# A nanobody on a sigma factor-like helix-turn-helix protein

## The surface under the binder

The binder covers a mostly helical face of its target. Charged side chains dominate this patch, acidic in some places and basic in others, with a few leucines between them and a tyrosine at one edge. The target is a sigma factor-like helix-turn-helix DNA-binding protein from Shouchella clausii, and the sequence shown may be one domain of it. The binder is a nanobody, a single antibody domain that usually grips through three loops, CDR1, CDR2 and CDR3.

Target: MRIEDALSVLTENEKEIFLMHYARNLSLGQIAKYRNVKKTSVQNQLERAKRKIREQTSCSLFAFAG

Starting binder: EVKLVESGGGLVQPGGSLRLSCAASGSISRFFHMGWYRQTPGKQRDLVADINVGGRILYGDSVKGRFTISRDNTKNTVYLQMNSLKPEDTAVYYCYGLLRSAAQYWGQGTQVTVSS

The predicted pose of the binder on its target:
Amino acid sequence: MRIEDALSVLTENEKEIFLMHYARNLSLGQIAKYRNVKKTSVQNQLERAKRKIREQTSCSLFAFAG
Amino acid sequence: EVKLVESGGGLVQPGGSLRLSCAASGSISRFFHMGWYRQTPGKQRDLVADINVGGRILYGDSVKGRFTISRDNTKNTVYLQMNSLKPEDTAVYYCYGLLRSAAQYWGQGTQVTVSS
């Protein structure tokens, strides 16, 4: 799976935050200043983005003991 | 494939000014983010300035108030106006572009030297 396909499940805000942090190596504080929001909002959106990507790559109910 | 070409680097006295240009081989409206990083030997690249497709700007703390990023969509060029230059601004300056696909493009770099 290409990174582009994995990112397709993200909203525009989630994608920007994800790429600024992981591709551009910007801190959560820098991103928060850039977007004029609280750092916790950036953290929450980043965690949501990570969860969506994880779910996109998890293929089935067989993935674990569940 | 998009190419980014920097120009405008060189040797300048402390307190002087330089204007860097970054010409793109295609429309810069395709980039989600464009901007400038700089690197000194033995260190990681530091953010200098970033501008997103909507015009929102972020500067590195050490250059805020002295440097100005701008873009000209008709010339497919991003500029960095550097004023009040200091010896610590000496570095190789790289233009970069980021697509929404996460693809990153980097120029080859242009040397800026501020000598006393």

Numbering is sequential along each chain. Structures and outcomes alike are computed, not measured; the binding effects described here are plausible, but they remain predictions.

In the starting model, binder CDR3 reaches target Glu12 through Arg100 and target Arg24 through Tyr96, while Leu98 lies against target Leu19 and Arg24. In CDR1, Phe32 rests on target Lys15, Glu16 and Leu19. In CDR2, Asp50 forms a salt bridge with target Arg24, and Asn52, Arg56 and Leu58 gather around target Tyr34. Each variant below is compared with the parent, meaning the best design so far.

## CDR3 between Glu12 and Arg24

In the R100F variant, the interaction with the target is predicted to be weakened. Position 100 lies in CDR3, where the parent's Arg100 forms a salt bridge with target Glu12. Phe100 has no charge to offer in return, and the model does not place its side chain with confidence. The likely reason is the lost charge pairing, since an aromatic ring cannot replace it beside an acid. The starting design remains the parent.

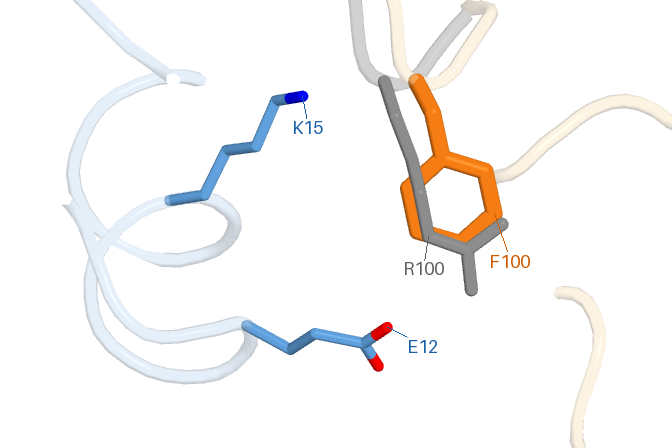
Close-up of R100F near target Glu12 and Lys15, with the old side chain in gray, the new one in orange and the target's residues in blue. Here and below, any dashes link polar atoms that lie close in one sampled model; the text follows the consensus of the predictions, so the two can differ.

Assuming the binder acquires Y96D, the complex with the target is expected to be far more stable. Tyr96, also in CDR3, hydrogen-bonds to target Arg24 and lies against it. Asp96 forms a salt bridge with the same arginine. Elsewhere, binder His33 now touches Arg24 and Leu58 reaches target Gln30, while Tyr37 loses its bond to the Arg24 side chain and Gln104 its bond to the Ala23 backbone. Opposite charges probably account for much of the gain: an acid suits Arg24 better than a neutral phenol does. Y96D is carried forward in the new parent.

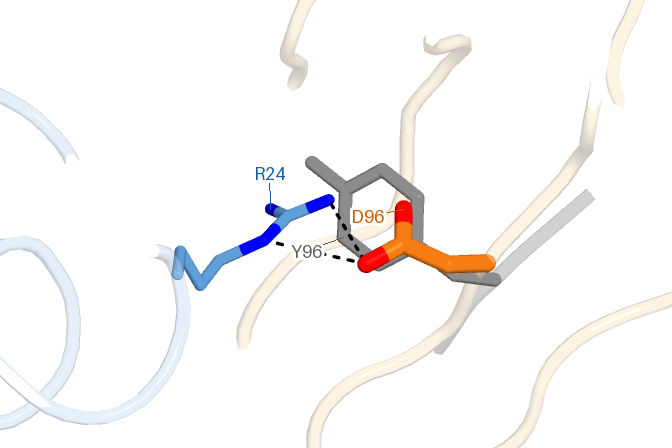
Close-up of Y96D beside target Arg24.

## CDR2 around Tyr34

Once L58A is introduced, the binder becomes a much weaker binder, according to the prediction. Leu58 sits in CDR2 and packs against target Gln30 and Tyr34. Ala58 still touches Tyr34 but no longer reaches Gln30, and binder Arg56 ends up close to target Arg35, a like charge. The smaller side chain presumably leaves less nonpolar contact here. Leu58 stays in the parent.

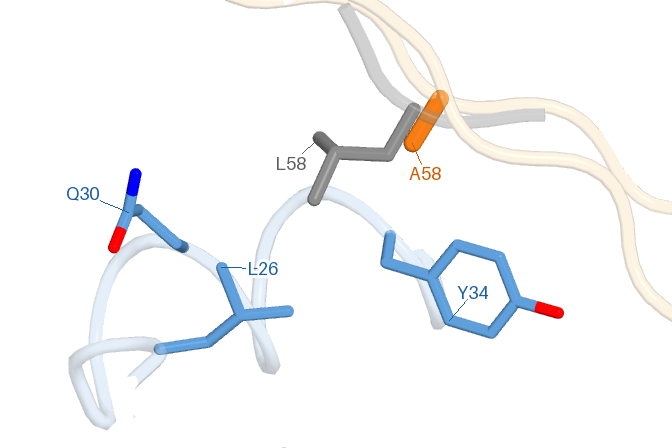
Close-up of L58A near target Leu26, Gln30 and Tyr34.

I57G+R100K+A102N vs. the parent (predicted binding): a large advantage to the parent. Ile57 in CDR2 makes only marginal contact with target Tyr34, and Ala102 in CDR3 only marginal contact with target Leu7 and Leu19. Arg100 holds Glu12 and also lies along target Lys15. In the variant, none of the three new side chains has a reliable position. The contacts therefore cannot say how the loss divides among the mutations, and the parent is unchanged.

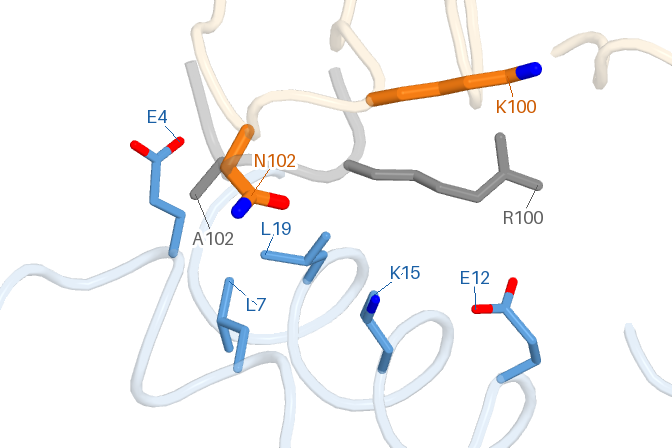
Close-up of A102N and R100K, with the variant laid onto the earlier design's pose, near target Glu4, Leu7, Glu12, Lys15 and Leu19.

In the V53D+Y59F variant, the interaction with the target is predicted to be strengthened. Both positions belong to CDR2, yet neither Val53 nor Tyr59 has a steady contact with the target, and neither do Asp53 and Phe59. No other contact changes either, so the model offers no explanation at the interface. The two mutations arrive together, so neither can be credited alone. Both are carried forward in the new parent.

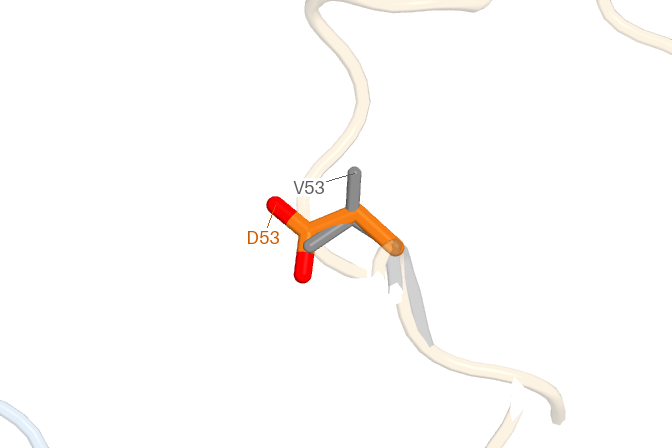
Close-up of V53D, with no target residue close enough to be drawn.

## CDR1 and CDR3 along Glu12, Glu16 and Arg24

Assuming the binder acquires R100K, the complex with the target is expected to be less stable. This is a conservative change: Lys100 keeps the positive charge and the salt bridge with target Glu12. What disappears is the parent's packing of Arg100 along target Lys15. Charge alone thus seems insufficient at this position, and the broader arginine side chain may matter through that extra contact. Arg100 stays in the parent.

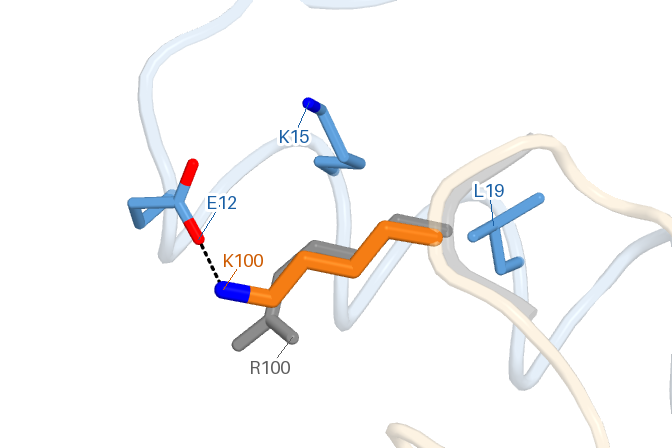
Close-up of R100K near target Glu12, Lys15 and Leu19.

Once F32W+L58A+R100K is introduced, the binder becomes neither a tighter nor a weaker binder, as far as the model can tell. In CDR1, Phe32 covers target Glu16 and Leu19, whereas Trp32 spreads over Glu12, Lys15 and Glu16. Ala58 again gives up Gln30, and Lys100 keeps its salt bridge with Glu12 while its backbone hydrogen-bonds to Lys15. Binder Tyr37 now packs against target Arg24 and Ala102 against Leu19, but Asp61 loses its salt bridge with target Lys33. L58A and R100K were each unfavorable alone, so the larger aromatic Trp32 may be offsetting them, although it is not isolated here. The parent does not change.

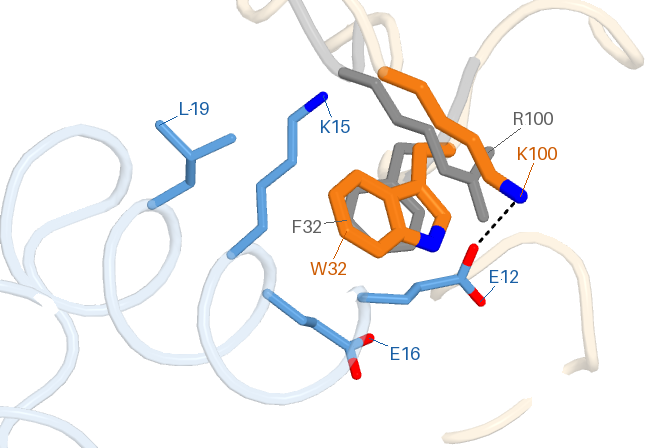
Close-up of F32W and R100K near target Glu12, Lys15, Glu16 and Leu19.

G35S vs. the parent (predicted binding): a large advantage to the parent. Gly35, in CDR1, only grazes target Arg24. Ser35 gains a hydrogen bond to that arginine, but the surroundings pay for it: binder His33 leaves Arg24, Arg56 loses its bond to the Tyr34 backbone, and Leu58 loses Gln30. A plausible reading is that even a small added side chain disturbs its neighbors more than the new bond repays. Gly35 is kept.

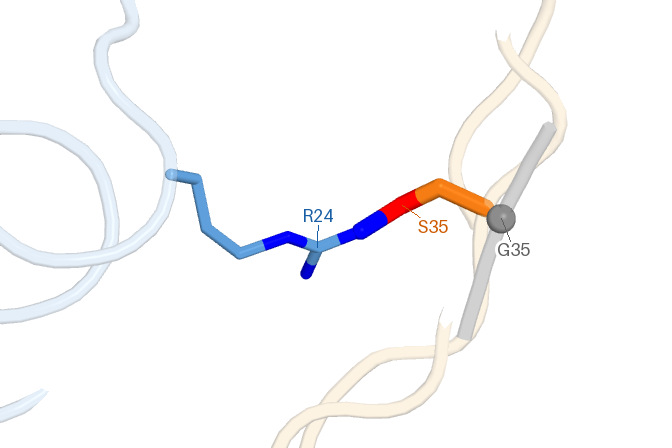
Close-up of G35S beside target Arg24.

In the F32L+G97S variant, the interaction with the target is predicted to be greatly weakened. Phe32 packs on target Glu16 and Leu19; Leu32 is nonpolar too, but lacks the aromatic ring and has no confident placement. Gly97, in CDR3, has no steady target contact, and the position of Ser97 is equally uncertain. Loss of the ring at position 32 is a reasonable suspect, though the paired mutation prevents a firm assignment. The parent stands.

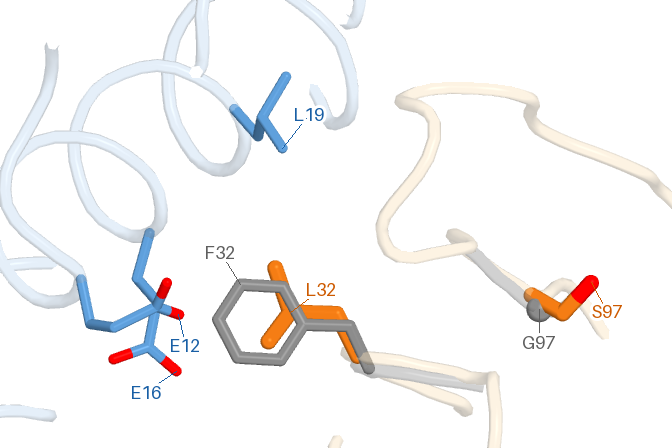
Close-up of F32L and G97S near target Glu12, Glu16 and Leu19.

## The CDR2 edge, revisited with its neighbors

Assuming the binder acquires L58A, the complex with the target is expected to be far less stable. This is the earlier CDR2 mutation, now tried in a parent that also carries Asp53 and Phe59. The contact change is the same: Leu58 spans target Gln30 and Tyr34, and Ala58 retains only Tyr34. Reduced nonpolar bulk again fits the result, and the changes at 53 and 59 do not rescue it. Leu58 remains.

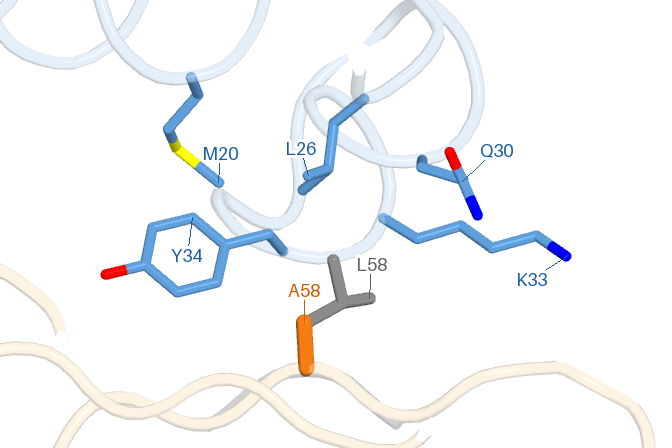
Close-up of L58A near target Met20, Leu26, Gln30, Lys33 and Tyr34.

Once L58S+Q104R is introduced, the binder becomes a much weaker binder in the prediction. Ser58 is small and polar, and like Ala58 it keeps Tyr34 but not Gln30. In CDR3, Gln104 makes slight contact with target Ala23 and Arg24; Arg104 hydrogen-bonds to the Ala23 backbone but brings its positive charge close to Arg24. That like-charge approach is probably unhelpful, though the share of each mutation is unknown. Neither is kept.

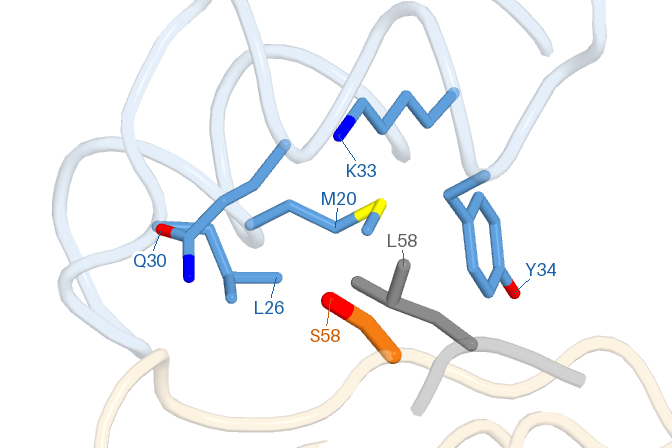
Close-up of L58S near target Met20, Leu26, Gln30, Lys33 and Tyr34.

G35N+L99M vs. the parent (predicted binding): advantage to the parent. Asn35 in CDR1 touches target Arg24 as lightly as Gly35 does, and Met99 in CDR3 touches Leu19 as lightly as Leu99 does. The differences lie nearby: binder Gln104 gains a bond to the Ala23 backbone, while His33 loses Arg24 and Leu58 loses Gln30. Those two losses also accompany G35S, which suggests that added size at position 35 is disruptive, but L99M clouds the comparison. The parent is unchanged.

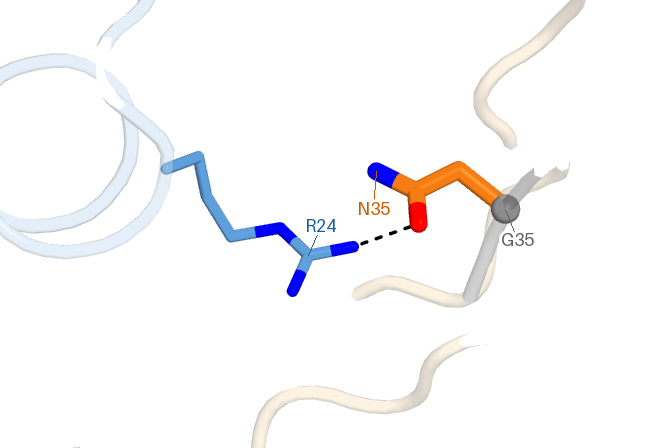
Close-up of G35N beside target Arg24.

In the F32H variant, the interaction with the target is predicted to be greatly weakened. His32 is aromatic, but smaller and more polar than the parent's Phe32, which packs on target Glu16 and Leu19. The model gives the new side chain no dependable position. Being aromatic is apparently not enough here; nonpolar surface seems to count as well. Phe32 stays in the parent.

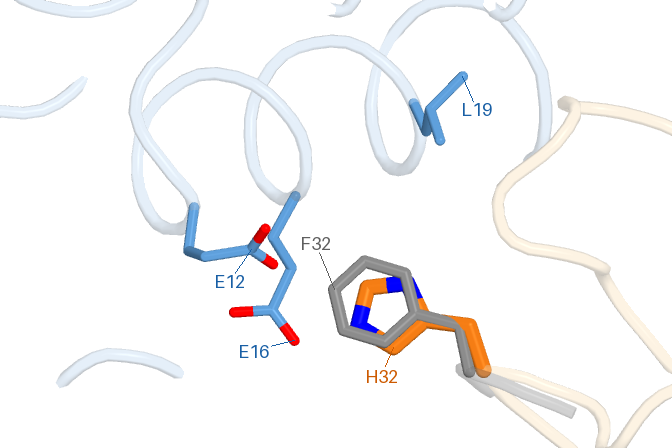
Close-up of F32H near target Glu12, Glu16 and Leu19.

Assuming the binder acquires R56K+L58F+L98D, the complex with the target is expected to be far less stable. The binder also settles in a different pose. Lys56 has no steady contact, where Arg56 had held the backbone and ring of target Tyr34. Phe58 moves to target Asn44, Glu47 and Arg51. In CDR3, Leu98 had packed on Leu19 and Arg24; Asp98 instead touches Thr11, pairs with Arg48 and Lys52, and sits near the like charge of Glu14. Because the whole binding mode shifts, no single mutation can be blamed. All three are dropped.

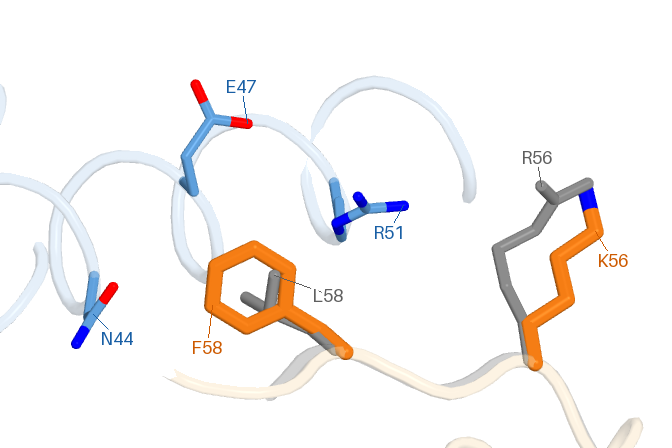
Close-up of L58F and R56K, with the old binder laid onto the new pose, near target Asn44, Glu47 and Arg51.

## CDR3 and its partners in CDR1 and CDR2

Once D96N+R100L is introduced, the binder becomes a weaker binder, by the model's estimate. Asn96 replaces the Asp96 salt bridge with target Arg24 by a hydrogen bond. Leu100 gives up the salt bridge with Glu12 and only skims Leu7, Lys15 and Leu19. Gln104 gains a bond to the Ala23 backbone, while His33 loses Arg24. The removal of two charge pairings offers a simple explanation, but the mutations are not separated. Asp96 and Arg100 stay.

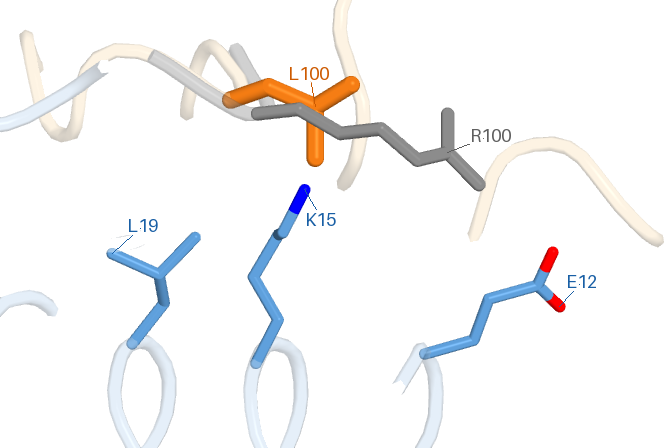
Close-up of R100L near target Glu12, Lys15 and Leu19.

F32W+L58A+L98M vs. the parent (predicted binding): advantage to the variant. Trp32 covers target Glu12, Lys15 and Glu16, Ala58 keeps Tyr34 without Gln30, and Met98 packs on Leu19 and Arg24 just as Leu98 did. Around them, binder Asp61 exchanges its Lys33 salt bridge for a hydrogen bond to Gln30, the Arg100 backbone bonds to Lys15 as its side chain stops packing there, Ala102 settles on Leu19, and His33 loses Tyr34. The wide aromatic surface of Trp32 may compensate for the smaller residue 58, but neither F32W nor L98M is tested alone. All three mutations are carried forward in the new parent.

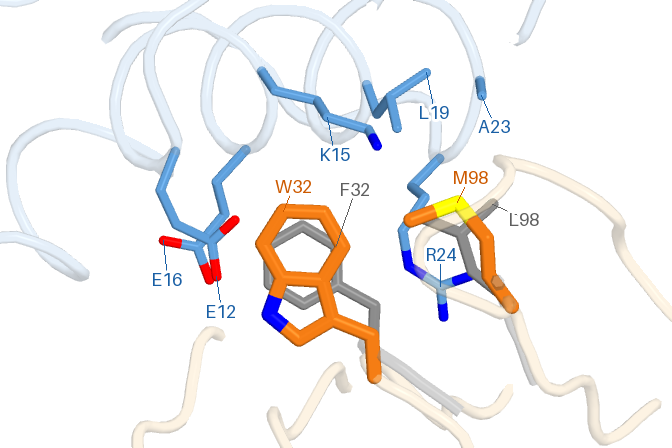
Close-up of F32W and L98M near target Glu12, Lys15, Glu16, Leu19, Ala23 and Arg24.

In the I57T+D96Y+L99G variant, the interaction with the target is predicted to be greatly weakened. Tyr96 packs on target Arg24 but cannot form the salt bridge that Asp96 makes. Binder Asp50 loses its own salt bridge with Arg24, Arg56 leaves the Tyr34 backbone and approaches the like-charged Arg35, and His33 loses Arg24. New contacts from Gln104 and Trp106 to Arg24 do not make up the difference. Thr57 still only brushes Tyr34, and position 99 has no steady contact before or after. Lost acid-to-arginine pairing is the likeliest reason, with the other two mutations as possible contributors. The parent holds.

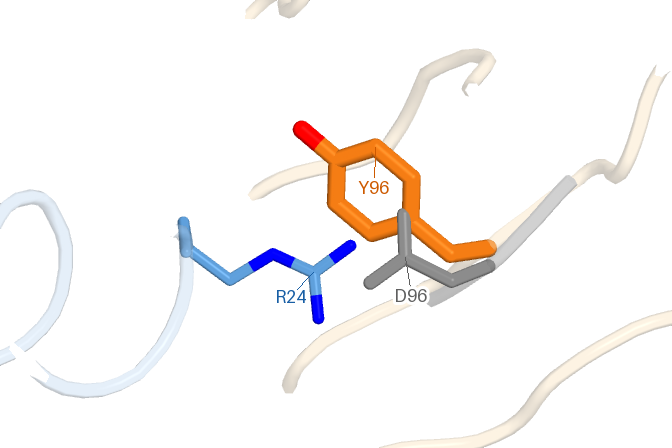
Close-up of D96Y beside target Arg24.

Assuming the binder acquires I57L+A102I, the complex with the target is expected to be far less stable. Leu57 touches target Tyr34 as faintly as Ile57. Ile102 gains ground, packing on Ile3, Glu4, Leu7 and Leu19 where Ala102 meets only Leu19. Meanwhile binder Trp32 loses Glu12 and Ser101 loses Glu4. The extra bulk at 102 may crowd these neighbors, although I57L is also present. Both original residues are retained.

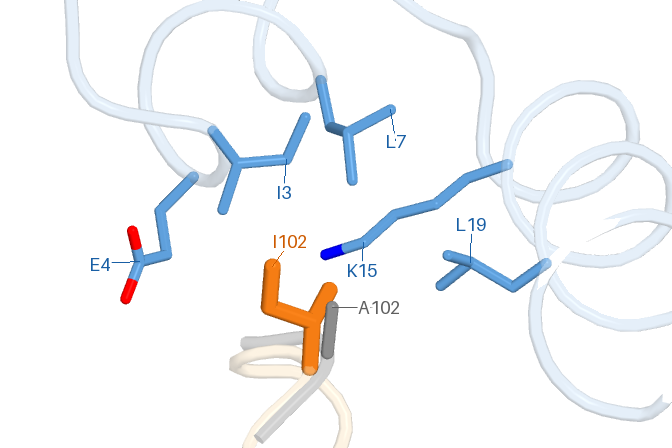
Close-up of A102I near target Ile3, Glu4, Leu7, Lys15 and Leu19.

Once I57Y is introduced, the binder becomes neither a tighter nor a weaker binder in the prediction. Tyr57 is larger and aromatic, yet its contact with target Tyr34 is as marginal as that of Ile57. Binder Asp50 additionally packs on Leu26, and Gln104 bonds to the Ala23 backbone, but these gains bring no predicted benefit, and the contacts do not show why. Ile57 stays in the parent.

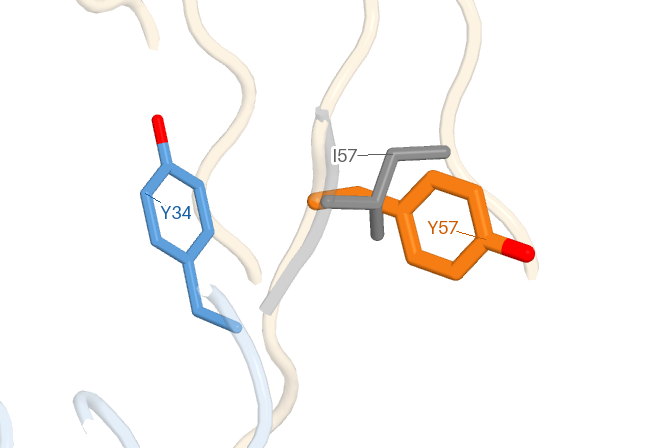
Close-up of I57Y beside target Tyr34.

## The resulting interface

The overall best design carries Y96D, V53D+Y59F and F32W+L58A+L98M. It is predicted to bind far better than the starting design, and its modelled interface is confident.

Final binder: EVKLVESGGGLVQPGGSLRLSCAASGSISRFWHMGWYRQTPGKQRDLVADINDGGRIAFGDSVKGRFTISRDNTKNTVYLQMNSLKPEDTAVYYCDGMLRSAAQYWGQGTQVTVSS

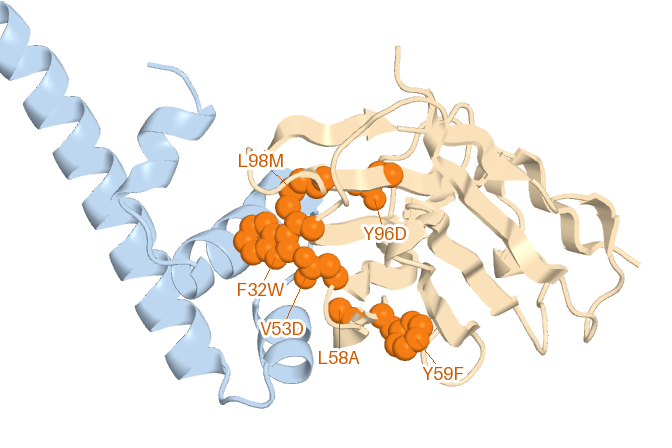
The whole final complex, with the target in pale blue, the binder in pale orange and the side chains that differ from the start as orange spheres.

## What this target wants from a binder

The predictions favor meeting target Arg24 with acids. Asp96 is the clearest case: the change from tyrosine helps greatly by itself, and both variants that remove the aspartate fare worse, though in company with other mutations. Asp50 makes a second salt bridge there but is never varied.

Opposite target Glu12, they favor arginine at position 100. Phenylalanine loses the charge, and lysine keeps it yet still falls short. At position 32, facing Glu12, Lys15 and Glu16, a large nonpolar aromatic looks best. Histidine fails alone and leucine fails alongside G97S, while tryptophan appears only in combinations that hold or gain.

Position 58 depends on its surroundings. With Phe32, leucine is favored over alanine; with Trp32 present, alanine is acceptable. Position 98 suits a nonpolar side chain against Leu19 and Arg24, either leucine or methionine, with the benefit of methionine itself unproven.

The predictions also advise keeping Gly35 small, being wary of bulk at Ala102, and avoiding new positive charge near Arg24. A new contact is not a gain if its neighbors lose theirs, as G35S shows. And V53D+Y59F is a reminder that a predicted improvement can come without any visible change at the interface.